The target is a VOC domain-containing protein.

Target sequence: MKAAFHLALPCDDIQKTKEFYVDILGANKGRGTNTWIDIDFYGNQVTFTNAGSFNFDFKNYRLSGQILPSFHFGVIVDMETWGKIYTKLFSMDIEVTTEVTFLENKAGEHISFFVTDPDGYQVEFKSFKNEKEIFTSI

Starting minibinder sequence: MTLNELGLELHELLIEVYGNPKPEYFKEMYERIKDFLIKYKKMKGKATDKKVKKKLKKLIKIAKKVVKNLKKHPEAQKEAKEAEKLLKKYA

Predicted starting complex, target first:
Amino acid sequence: MKAAFHLALPCDDIQKTKEFYVDILGANKGRGTNTWIDIDFYGNQVTFTNAGSFNFDFKNYRLSGQILPSFHFGVIVDMETWGKIYTKLFSMDIEVTTEVTFLENKAGEHISFFVTDPDGYQVEFKSFKNEKEIFTSI
Amino acid sequence: MTLNELGLELHELLIEVYGNPKPEYFKEMYERIKDFLIKYKKMKGKATDKKVKKKLKKLIKIAKKVVKNLKKHPEAQKEAKEAEKLLKKYA
């Protein structure tokens, strides 16, 4: 097996986090207790640990005329999956950021949207026009 | 048709246009844009609820993106030009 990605983050409420990632965003629940939960986030292990409430104070920045969260995480998915998640959130009245295109008409062109999780994390769903260009350096 | 169903249809169209559709589908895509805009105008004219107005604003922005991506396809220039005219009329 090649190396796999793992991310661990604090949260305030395990049940709210589970509902958001599993029931709303379509991730799979892994192992867990009342104080932590593993989320299979589209093939990426994200662990949430109940660390109580915390202040979430990360500034935004500007890129290509868009204002983006400085701290965010997310997944790269195919366009079909991207569309299904976006329309599900739309139908549930869950606010998402304006969908944005990056590197338009260039190698690595992709489309993204962001959604806010229960703790304030900005979660990005990204899809590349050409999946072979995900790691293109030029 | 509900606002959510209209939204689903428009998002599916965005994905199809963003891809690499066969030229034979561009006329159908234009008709789907036209159908959306007609329904959008009716819903916009009746909308009093803030949530509905906000969703309609999001949908028209997506429709503009659909037309922008349609213009990127060399064989869709006629359809894209007509779709732009409809956007100006209805948006």

All structures and outcomes here are computed predictions, with nothing measured in the lab.

The first mutant combines p.Leu14Arg and p.Gly19Asn in the binder and is predicted to strengthen binding over the starting design. Neither original residue keeps a steady hold on the target. Arg14, in helix 1, now lies against target Trp82 and forms a salt bridge with target Glu99, while the loop residue Asn19 rests on target Met79. Binder Ile15 also gains contact with Trp82. Arginine plausibly suits a spot that offers both an aromatic ring and an acid, though either substitution could supply the gain. Both are carried forward, making this the working design.

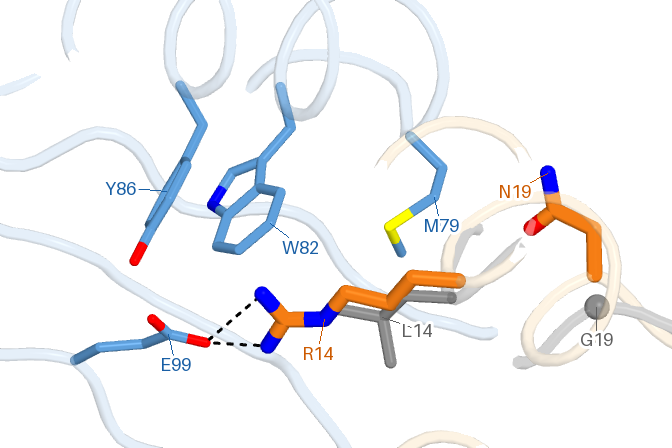
Binder substitutions p.Leu14Arg and p.Gly19Asn, with old side chains in gray, new ones in orange and target Met79, Trp82, Tyr86 and Glu99 in blue. Here and below, any dashes link polar atoms that lie close in one sampled model; the text counts only contacts that most of the models share.

In helix 1, p.Ile15Glu is predicted to weaken binding relative to the working design. Isoleucine covers target Met79, Trp82 and Gly83. Glutamate keeps only Met79 of these and sits against target Glu80, and binder Tyr18 loses its hydrogen bond to target Glu109. The likely cost is a negative charge placed on a nonpolar patch, next to another negative charge. Ile15 stays.

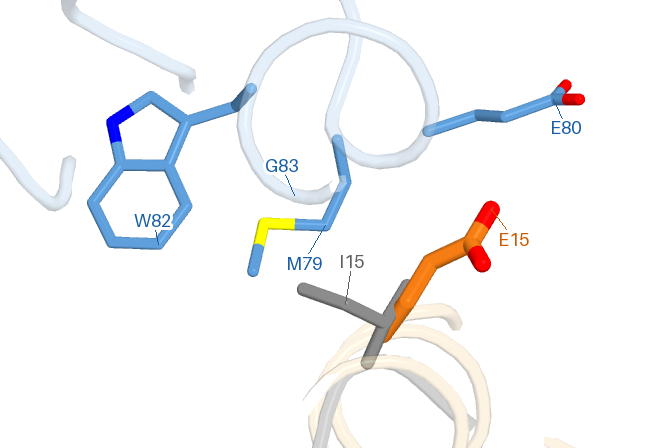
Binder p.Ile15Glu with target Met79, Glu80, Trp82 and Gly83.

Pairing p.Arg14His with p.Lys55Trp is predicted to weaken binding. His14 hydrogen-bonds to target Glu99 but lacks arginine's salt bridge and its contact with target Trp82. In helix 3, Lys55 lies along target Phe90, hydrogen-bonds to its backbone and forms a salt bridge with target Asp93. Tryptophan touches both residues but makes neither polar interaction. Binder Asn4 also loses its hydrogen bond to the backbone of target Ser91. Lost charge pairing at either site may be responsible, and neither substitution is kept.

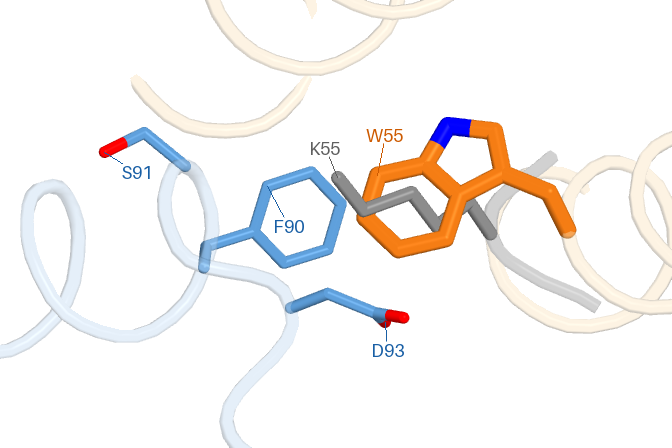
Binder p.Lys55Trp with target Phe90, Ser91 and Asp93.

For p.Leu3Glu with p.Leu59Tyr, the prediction is weaker binding. Leu3, in helix 1, only grazes target Phe90, and glutamate there makes no lasting contact. Tyr59, in helix 3, meets Phe90 as leucine does, but binder Lys55 loses both its packing and its backbone hydrogen bond there. The larger ring may disturb the fit around Phe90, although its effect cannot be separated from that of Glu3. The working design is unchanged.

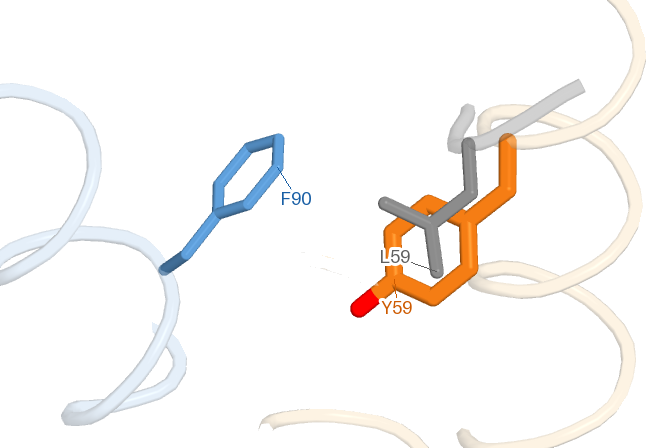
Binder p.Leu59Tyr with target Phe90.

The loop substitution p.Asn20Glu is predicted to leave binding about the same. Asn20 only brushes target Lys129, and glutamate finds no steady partner despite its complementary charge. Little is lost or gained at the interface, and Asn20 remains.

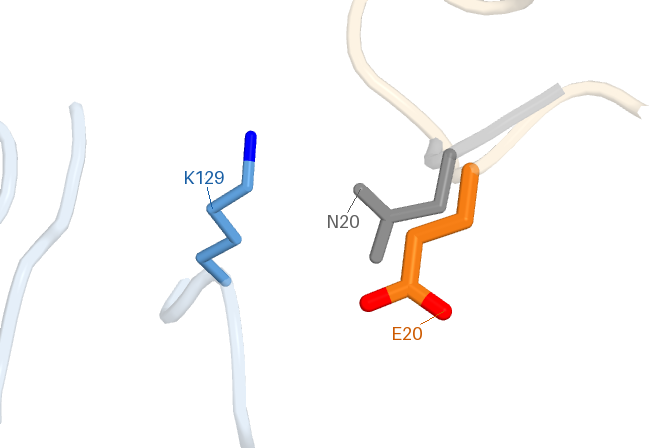
Binder p.Asn20Glu with target Lys129.

Together, p.Lys54Thr and p.Lys55Ile in helix 3 are predicted to weaken binding. Lys54 pairs with target Glu95, and Lys55 engages target Asp93 and Phe90, whereas neither replacement holds a contact. Helix 1 changes too: Asn4 loses its hydrogen bond to target Ser91, Arg14 leaves target Trp82 and Ile15 leaves target Met79, though Tyr18 gains a backbone hydrogen bond to target Lys129. Short, uncharged side chains seem poorly matched to the target's acidic loop, and both lysines stay.

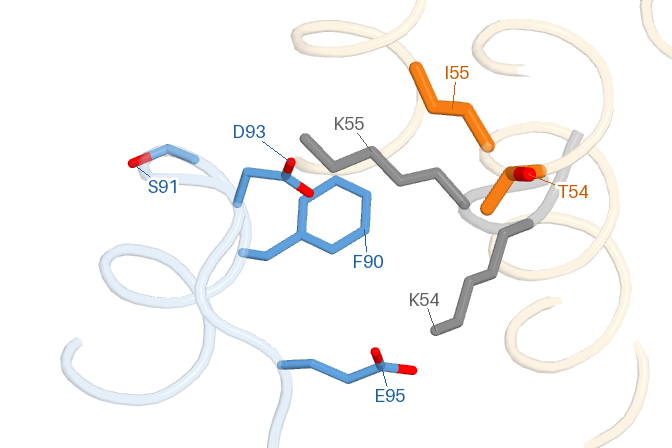
Binder p.Lys54Thr and p.Lys55Ile with target Phe90, Ser91, Asp93 and Glu95.

On its own, p.Leu3Val is predicted to strengthen binding greatly. Valine, like leucine, makes only glancing contact with target Phe90, so the contacts do not explain the gain. Val3 joins the working design.

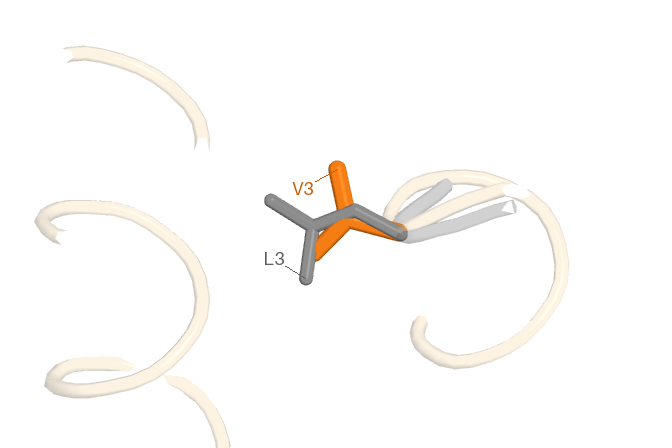
Binder p.Leu3Val, with no target residue near enough to be drawn.

With p.Ile15Tyr, binding is predicted to weaken. Tyrosine touches target Met79 and Glu80 but gives up isoleucine's contacts with target Trp82 and Gly83, and binder Tyr18 loses its hydrogen bond to target Glu109. Glutamate at this position produces the same pattern, which suggests that charge repulsion is only part of its problem and that a compact nonpolar side chain fits this patch better. Ile15 is retained.

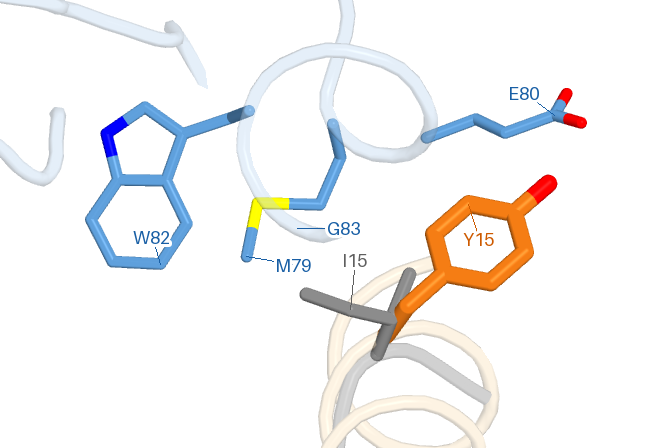
Binder p.Ile15Tyr with target Met79, Glu80, Trp82 and Gly83.

The helix 1 substitutions p.Asn4Tyr and p.Gly7Ile are together predicted to weaken binding sharply. Tyr4 still touches target Ser91 but lacks asparagine's hydrogen bond to its backbone. Ile7 presses on target Phe90, which glycine hardly reaches, and binder Lys58 also comes against that residue. Meanwhile, binder Lys55 shifts its hydrogen bond from the backbone of Phe90 to that of Ser91, and binder Ile15 loses target Trp82. The added bulk may shift how the helices sit, so extra packing need not mean a better fit. Neither substitution is kept.

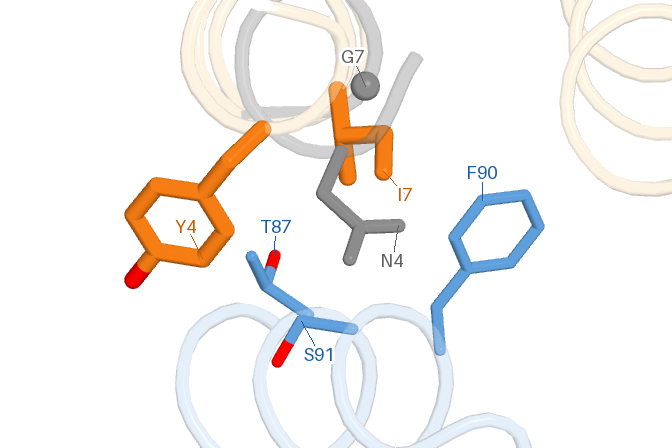
Binder p.Asn4Tyr and p.Gly7Ile with target Thr87, Phe90 and Ser91.

A mutant carrying p.Asn4Phe and p.Arg14Val is predicted to bind far more weakly. In the working design, Asn4 hydrogen-bonds to the backbone of target Ser91, and Arg14 engages target Trp82 and Glu99. The mutant cannot be placed reliably on the target, so its contacts are unknown. Neither nonpolar side chain could supply the original hydrogen bond or salt bridge, which may account for the result. Asn4 and Arg14 stay.

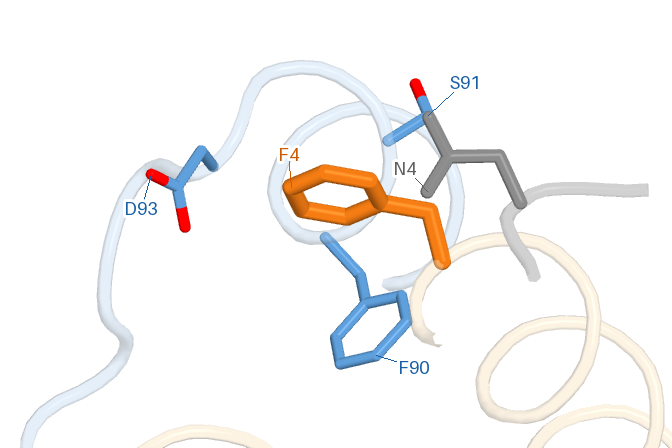
Binder p.Asn4Phe with target Phe90, Ser91 and Asp93.

In helix 3, p.Leu59Trp with p.Lys65His is predicted to weaken binding greatly. His65 does not keep lysine's salt bridge to target Glu99. Trp59 remains on target Phe90, now joined by binder Leu8, but binder Lys55 loses its hydrogen bond to the Phe90 backbone and binder Asn4 comes away from target Ser91. Crowding around Phe90 and the missing charge pair could both contribute. The working design takes neither change.

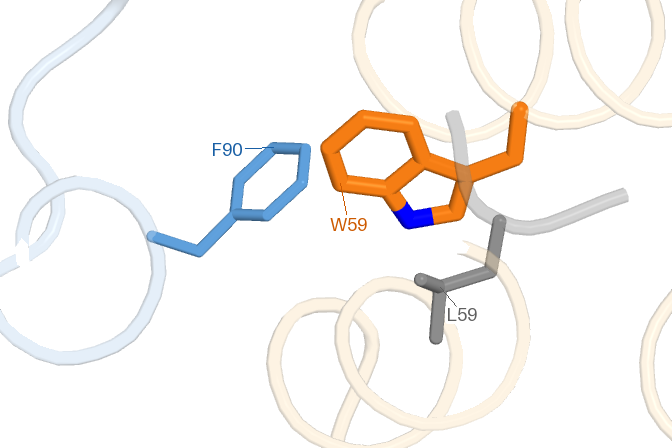
Binder p.Leu59Trp with target Phe90.

Combining p.Leu8Asn and p.Lys72Arg is predicted to strengthen binding. Asn8, in helix 1, rests on target Thr87 just as leucine does. In helix 3, Arg72 trades lysine's salt bridge with target Glu104 for one with target Glu109 and adds a hydrogen bond to target Asn105. Binder Asn20 also gains a hydrogen bond to target Lys129. Arginine's broad charged head can serve several partners, which may outweigh its closeness to the positive Lys129, but a contribution from Asn8 cannot be excluded. Both substitutions enter the working design.

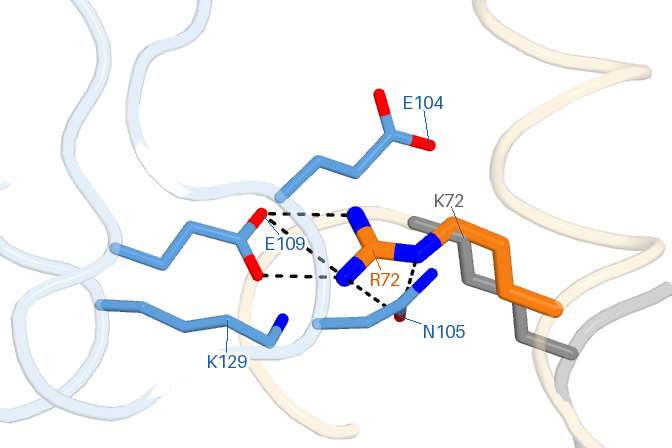
Binder p.Lys72Arg with target Glu104, Asn105, Glu109 and Lys129.

The single substitution p.Leu59Phe is predicted to weaken binding substantially. Phenylalanine still meets target Phe90, and the contact changes appear along helix 1. Asn4 loses its packing against target Ser91, His11 against target Thr87 and Ile15 against target Met79, although Asn8 gains a hydrogen bond to Ser91. Here an aromatic residue at position 59 is tested alone, and the result supports the inference from the tyrosine and tryptophan mutants that a ring is too bulky for this site. Leu59 stays.

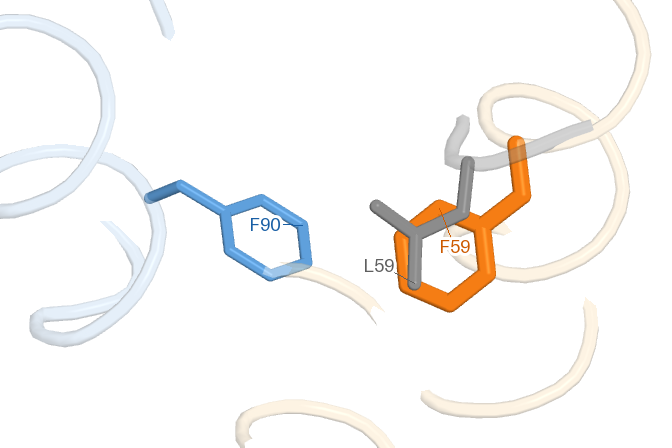
Binder p.Leu59Phe with target Phe90.

For p.Asn4Asp with p.Lys55Arg, much weaker binding is predicted. Asp4 stays against target Ser91 but has no side-chain amide to donate a hydrogen bond to its backbone. Arg55 preserves the interactions with target Phe90 but loses the salt bridge to target Asp93, which pairs with binder Lys58 instead. Binder Lys54 and Lys58 both lose target Glu95, and binder Lys68 loses target Glu104. Even substitutions that preserve shape or charge appear able to rearrange this polar network, and neither is carried forward.

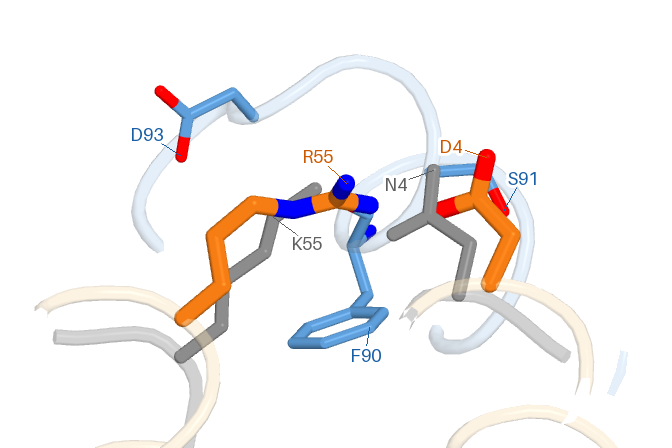
Binder p.Asn4Asp and p.Lys55Arg with target Phe90, Ser91 and Asp93.

Introducing p.Asn20Val and p.Leu59Ala is predicted to weaken binding sharply. Val20 cannot make asparagine's side-chain hydrogen bonds, and only skims target Lys129. Ala59 no longer holds target Phe90. Elsewhere, binder Ile15 loses target Gly83, binder Lys58 loses its salt bridge to target Glu95, and binder Arg72 takes over from Lys68 as the partner of target Glu104. Alanine may be too small to fill leucine's place, though the loop change could also matter. Both substitutions are set aside.

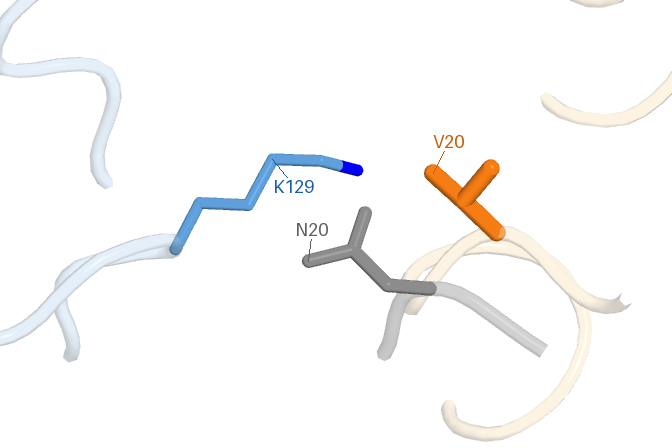
Binder p.Asn20Val with target Lys129.

With p.Ile15Phe and p.Arg72Lys, binding is predicted to weaken greatly. Phe15 touches target Met79, Trp82 and Gly83, as isoleucine does. Lys72 returns to target Glu104, giving up arginine's links to target Asn105 and Glu109, and binder Tyr18 loses contact with target Ile111. Losing the arginine is a plausible cause, but the larger ring at position 15 may also fit less well while keeping the same neighbours. Ile15 and Arg72 remain.

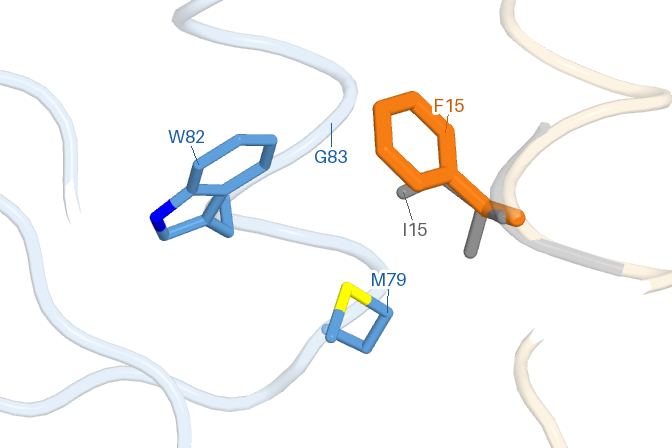
Binder p.Ile15Phe with target Met79, Trp82 and Gly83.

In helix 3, p.Lys68Val leaves predicted binding essentially unchanged. The salt bridge from Lys68 to target Glu104 disappears, and valine makes no steady contact in its place. This charge pair therefore seems dispensable, showing that a modelled salt bridge need not contribute much. The working design keeps Lys68.

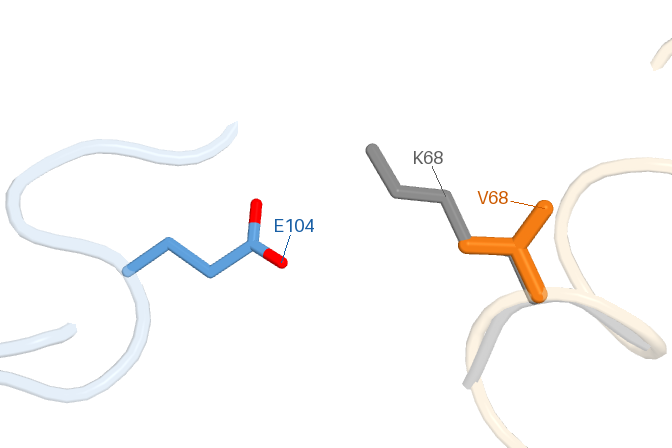
Binder p.Lys68Val with target Glu104.

The best design overall carries p.Leu3Val, p.Leu8Asn, p.Leu14Arg, p.Gly19Asn and p.Lys72Arg. It is predicted to bind far more strongly than the starting design, and its interface is modelled with confidence.

Final sequence: MTVNELGNELHELRIEVYNNPKPEYFKEMYERIKDFLIKYKKMKGKATDKKVKKKLKKLIKIAKKVVKNLKRHPEAQKEAKEAEKLLKKYA

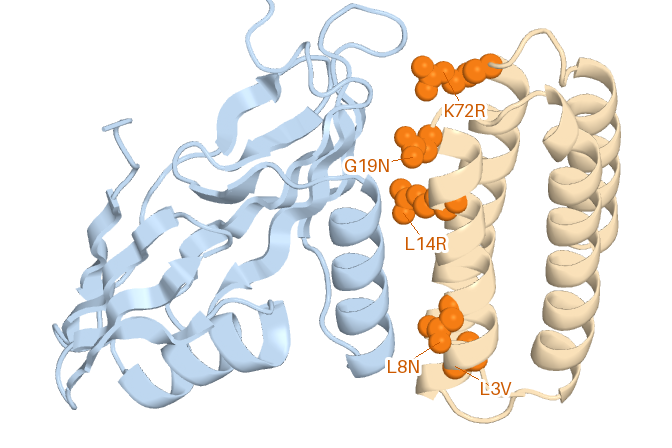
The whole final complex, with the target in pale blue, the binder in pale orange and side chains that differ from the start as orange spheres.

The predictions favor a binder that lays moderately sized nonpolar side chains along the target helix running from Met79 to Ser91. Binder Ile15 covers target Met79, Trp82 and Gly83, and binder Leu59 meets target Phe90. Single substitutions support both choices. Binder His11 and Ile62 sit on target Tyr86, and binder Tyr18 spans target Met79, Glu109, Ile111 and Lys129, but alternatives at these positions are untested. Valine is strongly favored over leucine at binder position 3, for reasons the contacts do not show.

Around that core, the predictions favor long, positive side chains facing the target's acids: binder Arg14 and Lys65 at target Glu99, binder Lys54 and Lys58 at target Glu95, binder Lys55 at target Asp93, and binder Arg72 at target Glu109. They also favor hydrogen-bond donors to the target backbone, with binder Asn4 reaching target Ser91 and binder Lys55 reaching target Phe90. These preferences rest on contacts and paired substitutions, so each residue's share is uncertain. Binder Lys68 tolerates valine, and position 20 tolerates glutamate in a design where Asn20 has no hydrogen bond to the target.

The predictions most directly disfavor glutamate or tyrosine at binder position 15 and phenylalanine at 59. On the evidence of paired substitutions, they also argue against other rings or alanine at 59, added bulk at 4 and 7, loss of the Asn4 amide, and replacement of Arg14 or Lys55.